Engineer: The target is the protein mug51 from Schizosaccharomyces pombe: MPALLKINKKKNGQTKIDRLFSKRRKTSLAIEKNHSKASMCTGQSPLNIISYNVPPLIVLRNKTIRNSIEVLVEEMFRDIQMRQQTNVLVAQCPRMIVETQLIGLFQSNYTSVAEELEQSIRTGDIRRLYLNRSDKFCGESCLILRPEFDKLFTYYLCKFKDQEHIYTLIFKLHKLLIENPLPSYTSEELKFNWEERRLLISMGFLILAGTDSYGISLPNLGIFTHILRNSRNDLSNYLKKRPYREVIESSLYNRNVSVACKKKNEAFFGWKFRLCDAIGAGLVDSFMTTCGRAFRLTKKGLEMKF

The starting binder is a nanobody: EVQLVESGGGLVQPGGSLTLSCAASGFTFSYYYLAWYRQAPGKKRELVAGITYGGDTVYMDSVKGRFTISRDNAKNSVYLQMNSLRAEDTAVYYCATDRGYSSSWYEGYFDYWGQGTLVTVSS

The two are predicted to dock like this:
């Protein structure tokens, strides 16, 4: 059989963390499971699955989550696949990482990472931001380090320096977020009236996530969101066309040049970061075969809307 | 030097149609968000429709189903097709643009504006 192909080898309304924890508890039960008995027994897939426990896609050298994010963000942005002329837009994109990329990177180890991450959010060293597509909540979150977060607020303060009402609003928001860092805020915690909150939502600094629950965002996340959408759509569309909707990892890496050459104005994360996101978002399953690591599109990945 | 020039405004009867055009120069058009805003006498300027460099669109509620924004990157132009016009659509219509990294249609982010074209809907 050609070395490439293949295949390998599969169960809410809960948070991604809850789903990851559920996956972790099920890992020992799933060693022989989920890639259905019918698929494995009938020889429908050419891939011979040998393990559902796979090594990490990216090996980290640092122990703290803050330092890990710094390294990952730098590597991820260096590895973005794009034509030269698109580089200018990506260079101005905020330096951050999708939370699903961390979930997919750490997999069963994410529980301890999540605890350290929440501590770093409470100190303000790391900020959780929510991606907004126009005025809709897209359901994904990203992590940004404090220096990059502060730099972006400084930019907007400078931009609106001659509009005192707007300047004061942004200044007060930034000060609040530094002095009382939370993953989300109630209206009482924000200390803005409804008119001010509505304006901050229209400007892209707040997202209303529930009746009295506000997430933090930034106005300049559009390029990052577009790259994430492109990366997910390209992977899903490619796997939909594969036999059994599965592929060997090495075959994906050989594809990069072809994708980059096809599309003007498009950018995609590098394959390792795309796959971390896809695993963490539940869009693919990963497993080991006799031909190497492989990925198979899940039902969620088949039905993805982004 | 970035320039935006609107055209296609005029007098039309209620229920009529117009197509507004905005010709852009002085920048890499395909990397910019483009929007139509309008301002009626004595009122604040308001977003009518917007289009991202990726082709996603937004519309104010009162024009959904009647107005269509489109862009032609080869001609560096954005268009607003306005159908089923009403008297309340009477305004000066402005083309505006912003770099393609904004995720908000807040008018304060748009650095470049055209001079506007008048649309009058009157019997």

Where does it sit?

Analyst: All structures and binding outcomes here are computed, not measured. Numbering runs sequentially along each chain, without an antibody scheme.

In the binder's CDR3 loop, Tyr106 and Tyr109 cover a largely hydrophobic target patch around Phe160 and Met203. Tyr31 in CDR1 lies against target Leu89, and Tyr53 in CDR2 against target Ile223 and His226. Binder Asp56 and Asp111 form salt bridges with target Arg229 and Lys159, respectively.

Engineer: Call the best design so far the parent. What does Tyr101Val + Ser104Leu do to it?

Analyst: In CDR3, Tyr101 grazes target residues including Gln92 and Ile223, and Ser104 hydrogen-bonds to the backbone of target Ser202. The pair is predicted to impair binding severely. No reliable pose emerges, so the new contacts are unknown. Losing either the ring or the serine hydroxyl could be responsible.

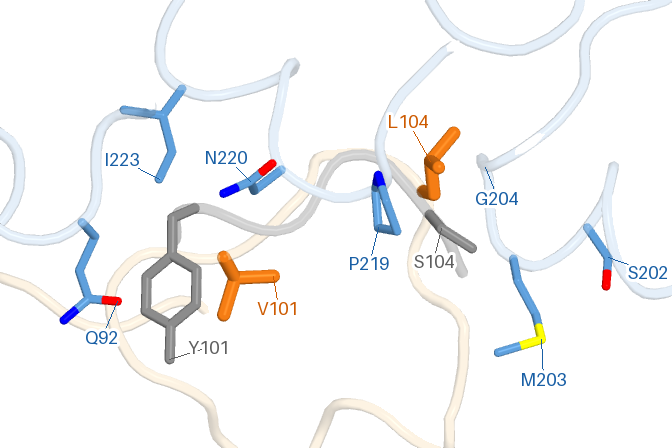
Tyr101Val + Ser104Leu near target Gln92, Ser202 and Ile223, with old side chains gray, new ones orange and target residues blue. Only one of the repeated predictions is pictured each time, with dashes for its possible hydrogen bonds; a bond that most other predictions lack is treated as absent in the text.

Engineer: What about Tyr33Ala + Arg99Leu + Tyr112Leu?

Analyst: Tyr33 in CDR1 only brushes target Gly222. In CDR3, Arg99 brushes target Gln92 and Tyr112 has no lasting contact. This design comes out ahead in the prediction and becomes the parent.

None of the new side chains holds onto the target. However, binder Tyr101 gains contact with target Val88 and binder Ser102 with target Pro219, while binder Ser103 loses a hydrogen bond to target Leu218. The edits may let the loops settle differently, though none can be credited alone.

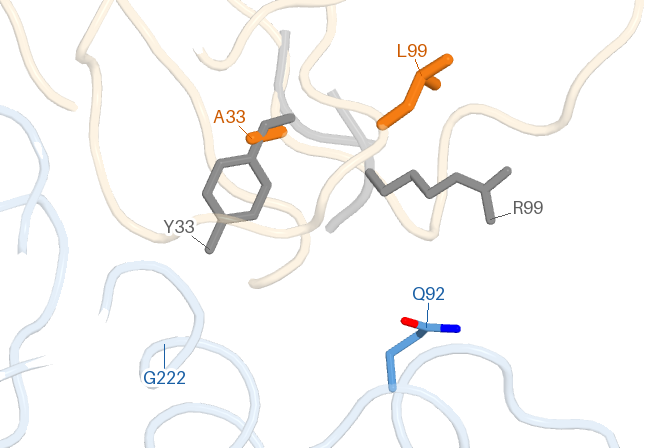
Tyr33Ala + Arg99Leu beside target Gln92 and Gly222.

Engineer: And Ser30Arg + Thr52His?

Analyst: Ser30 in CDR1 and Thr52 in CDR2 make glancing contact with target Asn265 and Ser134, respectively. Predicted affinity is about the same, so the parent stays. Arg30 rests on target Asn265 while binder Tyr31 trades that residue for target Asn87, and His52 finds no steady partner. Gains and losses may cancel.

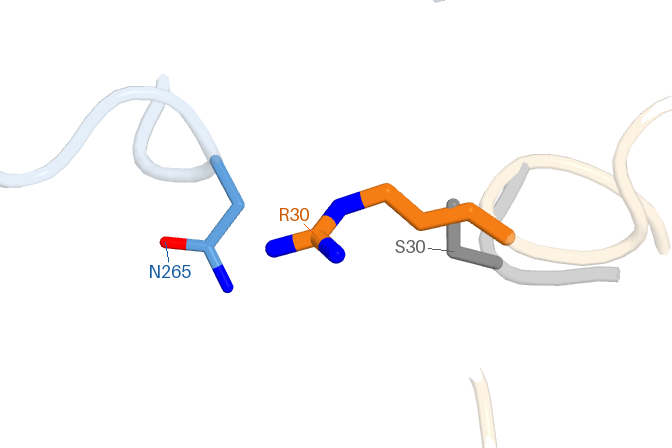
Ser30Arg beside target Asn265.

Engineer: How does Ala33Asp + Gly55Ser fare?

Analyst: Neither Ala33 nor CDR2's Gly55 consistently touches the target. The design is expected to be a much weaker binder. Its placement is uncertain, so contacts cannot explain why. An added charge or the loss of glycine's flexibility might disturb the loops.

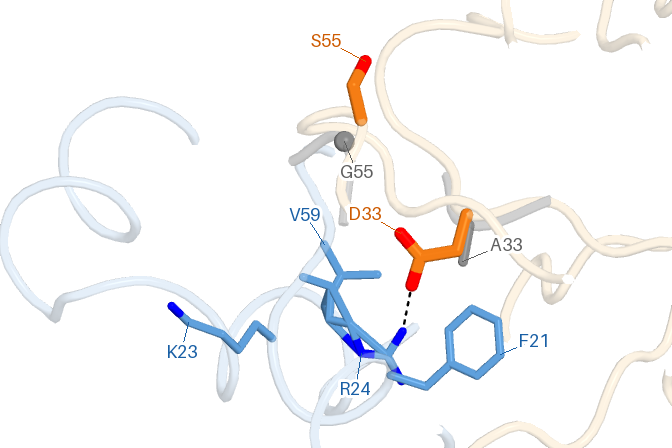
Ala33Asp + Gly55Ser with target Phe21, Lys23 and Arg24, the parent overlaid on the new pose.

Engineer: What happens with Ala33Asp + Leu112Tyr?

Analyst: This restores the original residue at 112, and neither outgoing side chain has a stable target contact. Predicted affinity is lower. The replacements make no steady contact either, but the pose shifts. Binder Asp56 gains a salt bridge to target Lys136, while Tyr31 leaves target Leu89 and Tyr53 leaves target Ile223. The bridge probably fails to repay the lost aromatic packing.

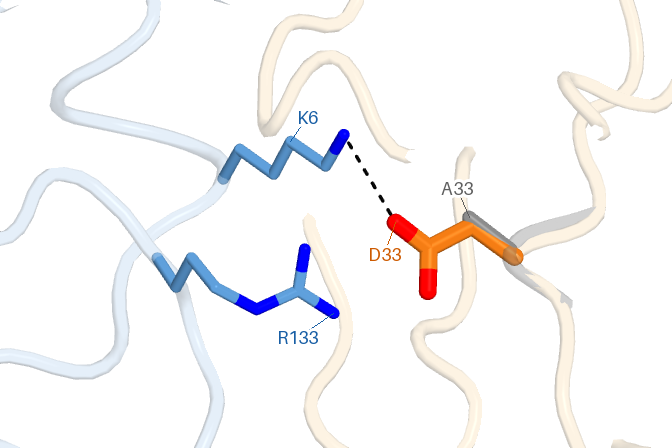
Ala33Asp with target Lys6 and Arg133, the parent overlaid on the new pose.

Engineer: And Ala33Asp + Tyr101Leu?

Analyst: Ala33 has no regular partner, whereas Tyr101 lies against target Val88, Leu89, Gln92 and Ile223. The design comes out far behind in the prediction, without a dependable pose. Leucine is hydrophobic but may not span that surface as a flat ring does. Asp33 could also contribute.

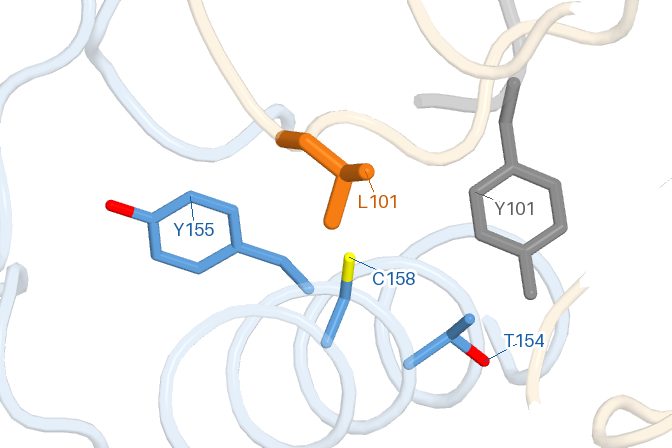
Tyr101Leu with target Thr154, Tyr155 and Cys158, the parent overlaid on the new pose.

Engineer: What does Thr28Glu + Ser104His do?

Analyst: Thr28 in CDR1 has no persistent contact, and Ser104 still bonds to the backbone of target Ser202. The pair is predicted to improve binding, and both edits carry forward.

Glu28 reaches target Lys264, an opposite charge. His104 fits against target Asn132, Met203, Gly204 and Pro219 and hydrogen-bonds to Asp135, although binder Ser103 loses a bond to target Asn132. A polar ring plausibly suits this mixed surface, but either edit could supply the gain.

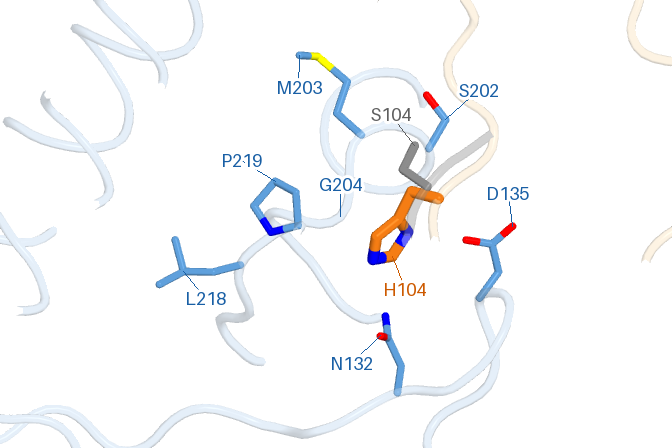
Ser104His among target Asn132, Asp135, Met203 and Pro219, the parent overlaid on the new pose.

Engineer: What about Ser103His alone?

Analyst: Ser103 shares a backbone-to-backbone hydrogen bond with target Pro219. The edit is predicted to impair binding. His103 keeps that bond and adds contact with target Gly222. However, binder Tyr101 loses target Ile223, and binder His104 trades target Pro219 for Ser202. The bulkier ring seems to unsettle its neighbours.

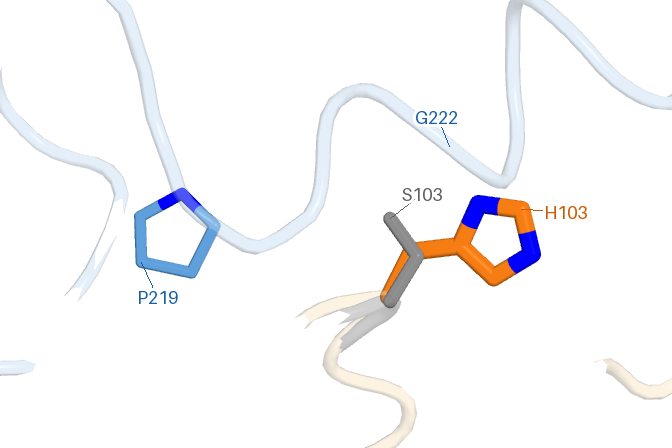
Ser103His beside target Pro219 and Gly222.

Engineer: How about Glu28Thr + Ala33Trp + His104Ser?

Analyst: Glu28 touches target Lys264, Ala33 has no steady partner, and His104 lies by target Met203 while bonding to Asp135. Predicted affinity is much lower. Thr28 and Trp33 make no lasting contact, and Ser104 returns to the backbone of target Ser202. The reversions give up contacts, and tryptophan may crowd the loops, but these effects cannot be separated.

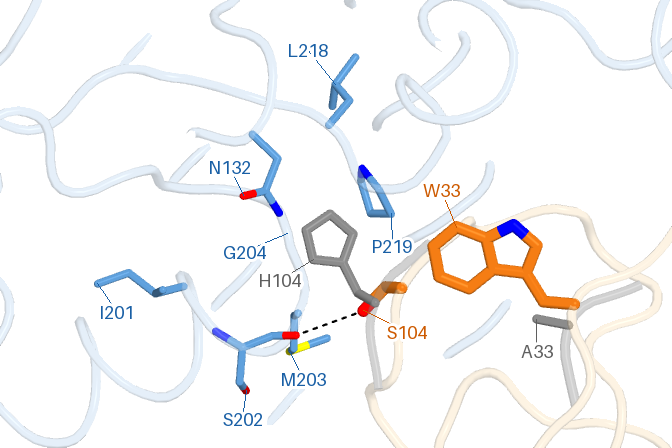
Ala33Trp + His104Ser with target Asn132, Ser202, Met203 and Pro219.

Engineer: And Glu28Thr + Ala33Asp + His104Thr?

Analyst: The same residues are replaced, with Glu28 on target Lys264 and His104 around target Met203. This design falls far behind in the prediction and has no trustworthy pose. Threonine probably cannot match either residue's reach. Asp33 is again a suspect, though never edited in alone.

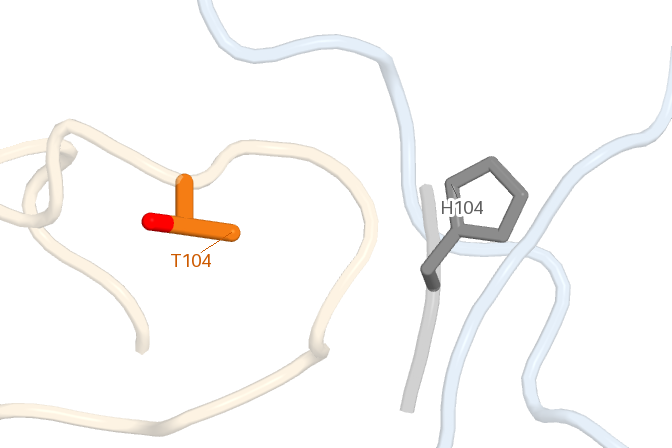
His104Thr with the parent overlaid on the new pose and no target residue near enough to draw.

Engineer: What comes of Leu34Met + Tyr101Phe + Ser103Asp?

Analyst: Leu34 in CDR1 has no stable target contact. Tyr101 covers target Val88, Leu89, Gln92 and Ile223, and Ser103 has its backbone bond to target Pro219. The design is expected to be a stronger binder and becomes the parent.

Phe101 keeps the same partners, suggesting that the ring matters and the hydroxyl is dispensable. Asp103 meets target Gly222 and hydrogen-bonds to the Ile223 backbone, so a compact acceptor may fit better than histidine. Met34 has no steady target partner. Binder Ser102 also gains a hydrogen bond to target Tyr156, and binder Tyr31 reaches target Asn87. Each edit's share is unknown.

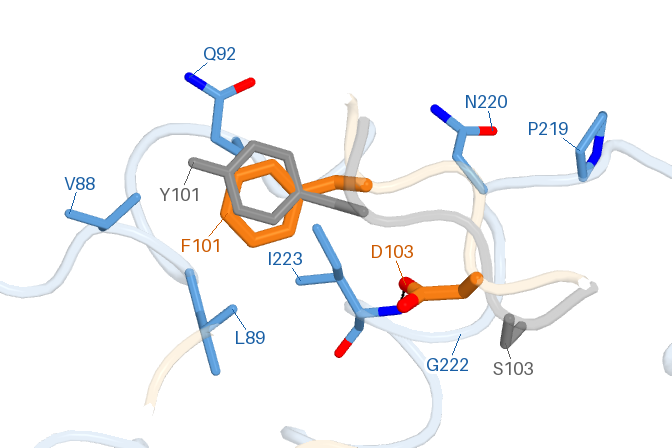
Tyr101Phe + Ser103Asp among target Val88, Leu89, Gln92, Gly222 and Ile223.

Engineer: What does Tyr106Leu do?

Analyst: Tyr106 sits on target Phe160, Leu199 and Met203. With leucine, predicted affinity is lower. Leu106 retains target Phe160 and Met203 but misses Leu199, probably because it is too short to cover the patch. Farther away, binder Tyr31 rearranges its contacts and Glu28 loses a salt bridge to target Lys264.

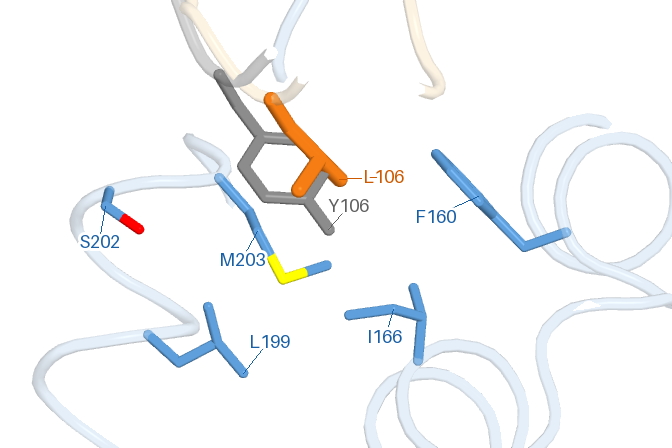
Tyr106Leu beside target Phe160, Leu199 and Met203.

Engineer: And Tyr53Glu?

Analyst: Tyr53 nestles against target Leu89, Ile223 and His226 and hydrogen-bonds to the backbones of Gly222 and Ile223. Its own backbone bonds to target Asn265. The edit is predicted to impair binding greatly, leaving no credible pose. Glutamate likely fails because it puts a charge on a partly hydrophobic surface and replaces neither the ring nor its hydrogen-bond donor.

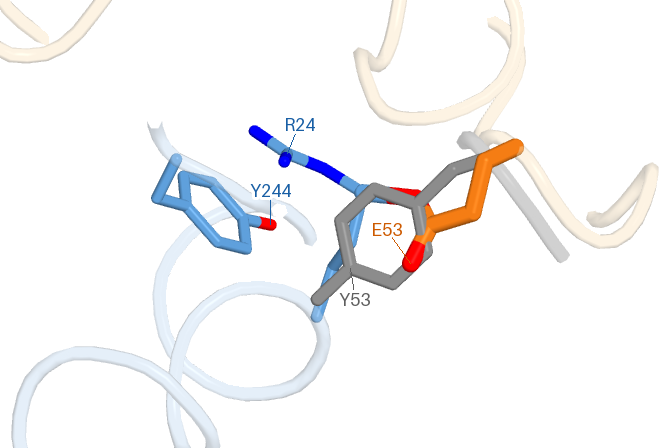
Tyr53Glu with target Arg24 and Tyr244, the parent overlaid on the new pose.

Engineer: How does Ser30Arg + Ala33Met + Thr52His compare?

Analyst: Ser30's backbone bonds to target Asn265, while Ala33 and Thr52 lack steady partners. The design comes out level in the prediction, so the parent stays. None of the new residues engages the target consistently, and binder Glu28 and Tyr31 lose target Lys264. The contacts do not explain why those losses are tolerated.

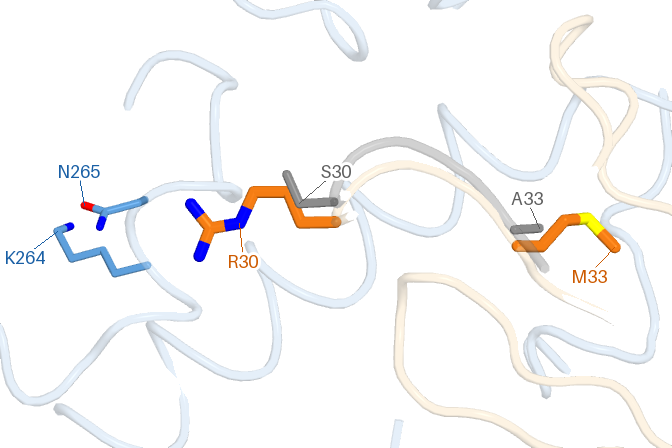
Ser30Arg + Ala33Met with target Lys264 and Asn265.

Engineer: Which design is best overall?

Analyst: The one carrying Thr28Glu + Tyr33Ala + Leu34Met + Arg99Leu + Tyr101Phe + Ser103Asp + Ser104His + Tyr112Leu. Its predicted affinity is far higher than the starting design's, and its interface is modelled with confidence. Its sequence is: EVQLVESGGGLVQPGGSLTLSCAASGFEFSYYAMAWYRQAPGKKRELVAGITYGGDTVYMDSVKGRFTISRDNAKNSVYLQMNSLRAEDTAVYYCATDLGFSDHWYEGYFDLWGQGTLVTVSS

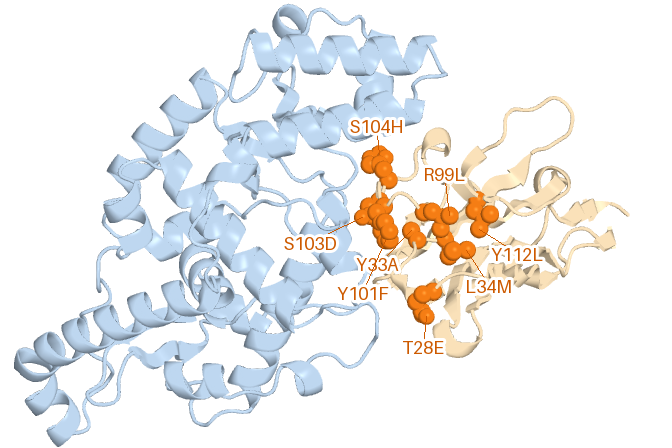
The whole final complex, with the target pale blue, the binder pale orange and side chains that differ from the start as orange spheres.

Engineer: What does this target want from a binder?

Analyst: The predictions favor aromatic rings on its hydrophobic surfaces: binder Tyr31, Tyr53 and Phe101 around target Leu89, and binder Tyr106 and Tyr109 over target Phe160 and Met203. Single edits support Tyr53 and Tyr106 most directly.

Around these, the favored design has a compact hydrogen-bond acceptor at binder position 103 and a polar ring at 104, though both arrive with other edits. Its acidic Asp56, Asp111 and Glu28 pair with target Arg229, Lys159 and Lys264, respectively, and the last pairing appears dispensable.

The predictions argue against glutamate at binder position 53, histidine at 103 and leucine at 106. Combined edits also suggest avoiding valine or leucine at 101, and aspartate or tryptophan at 33, where alanine and methionine are tolerated.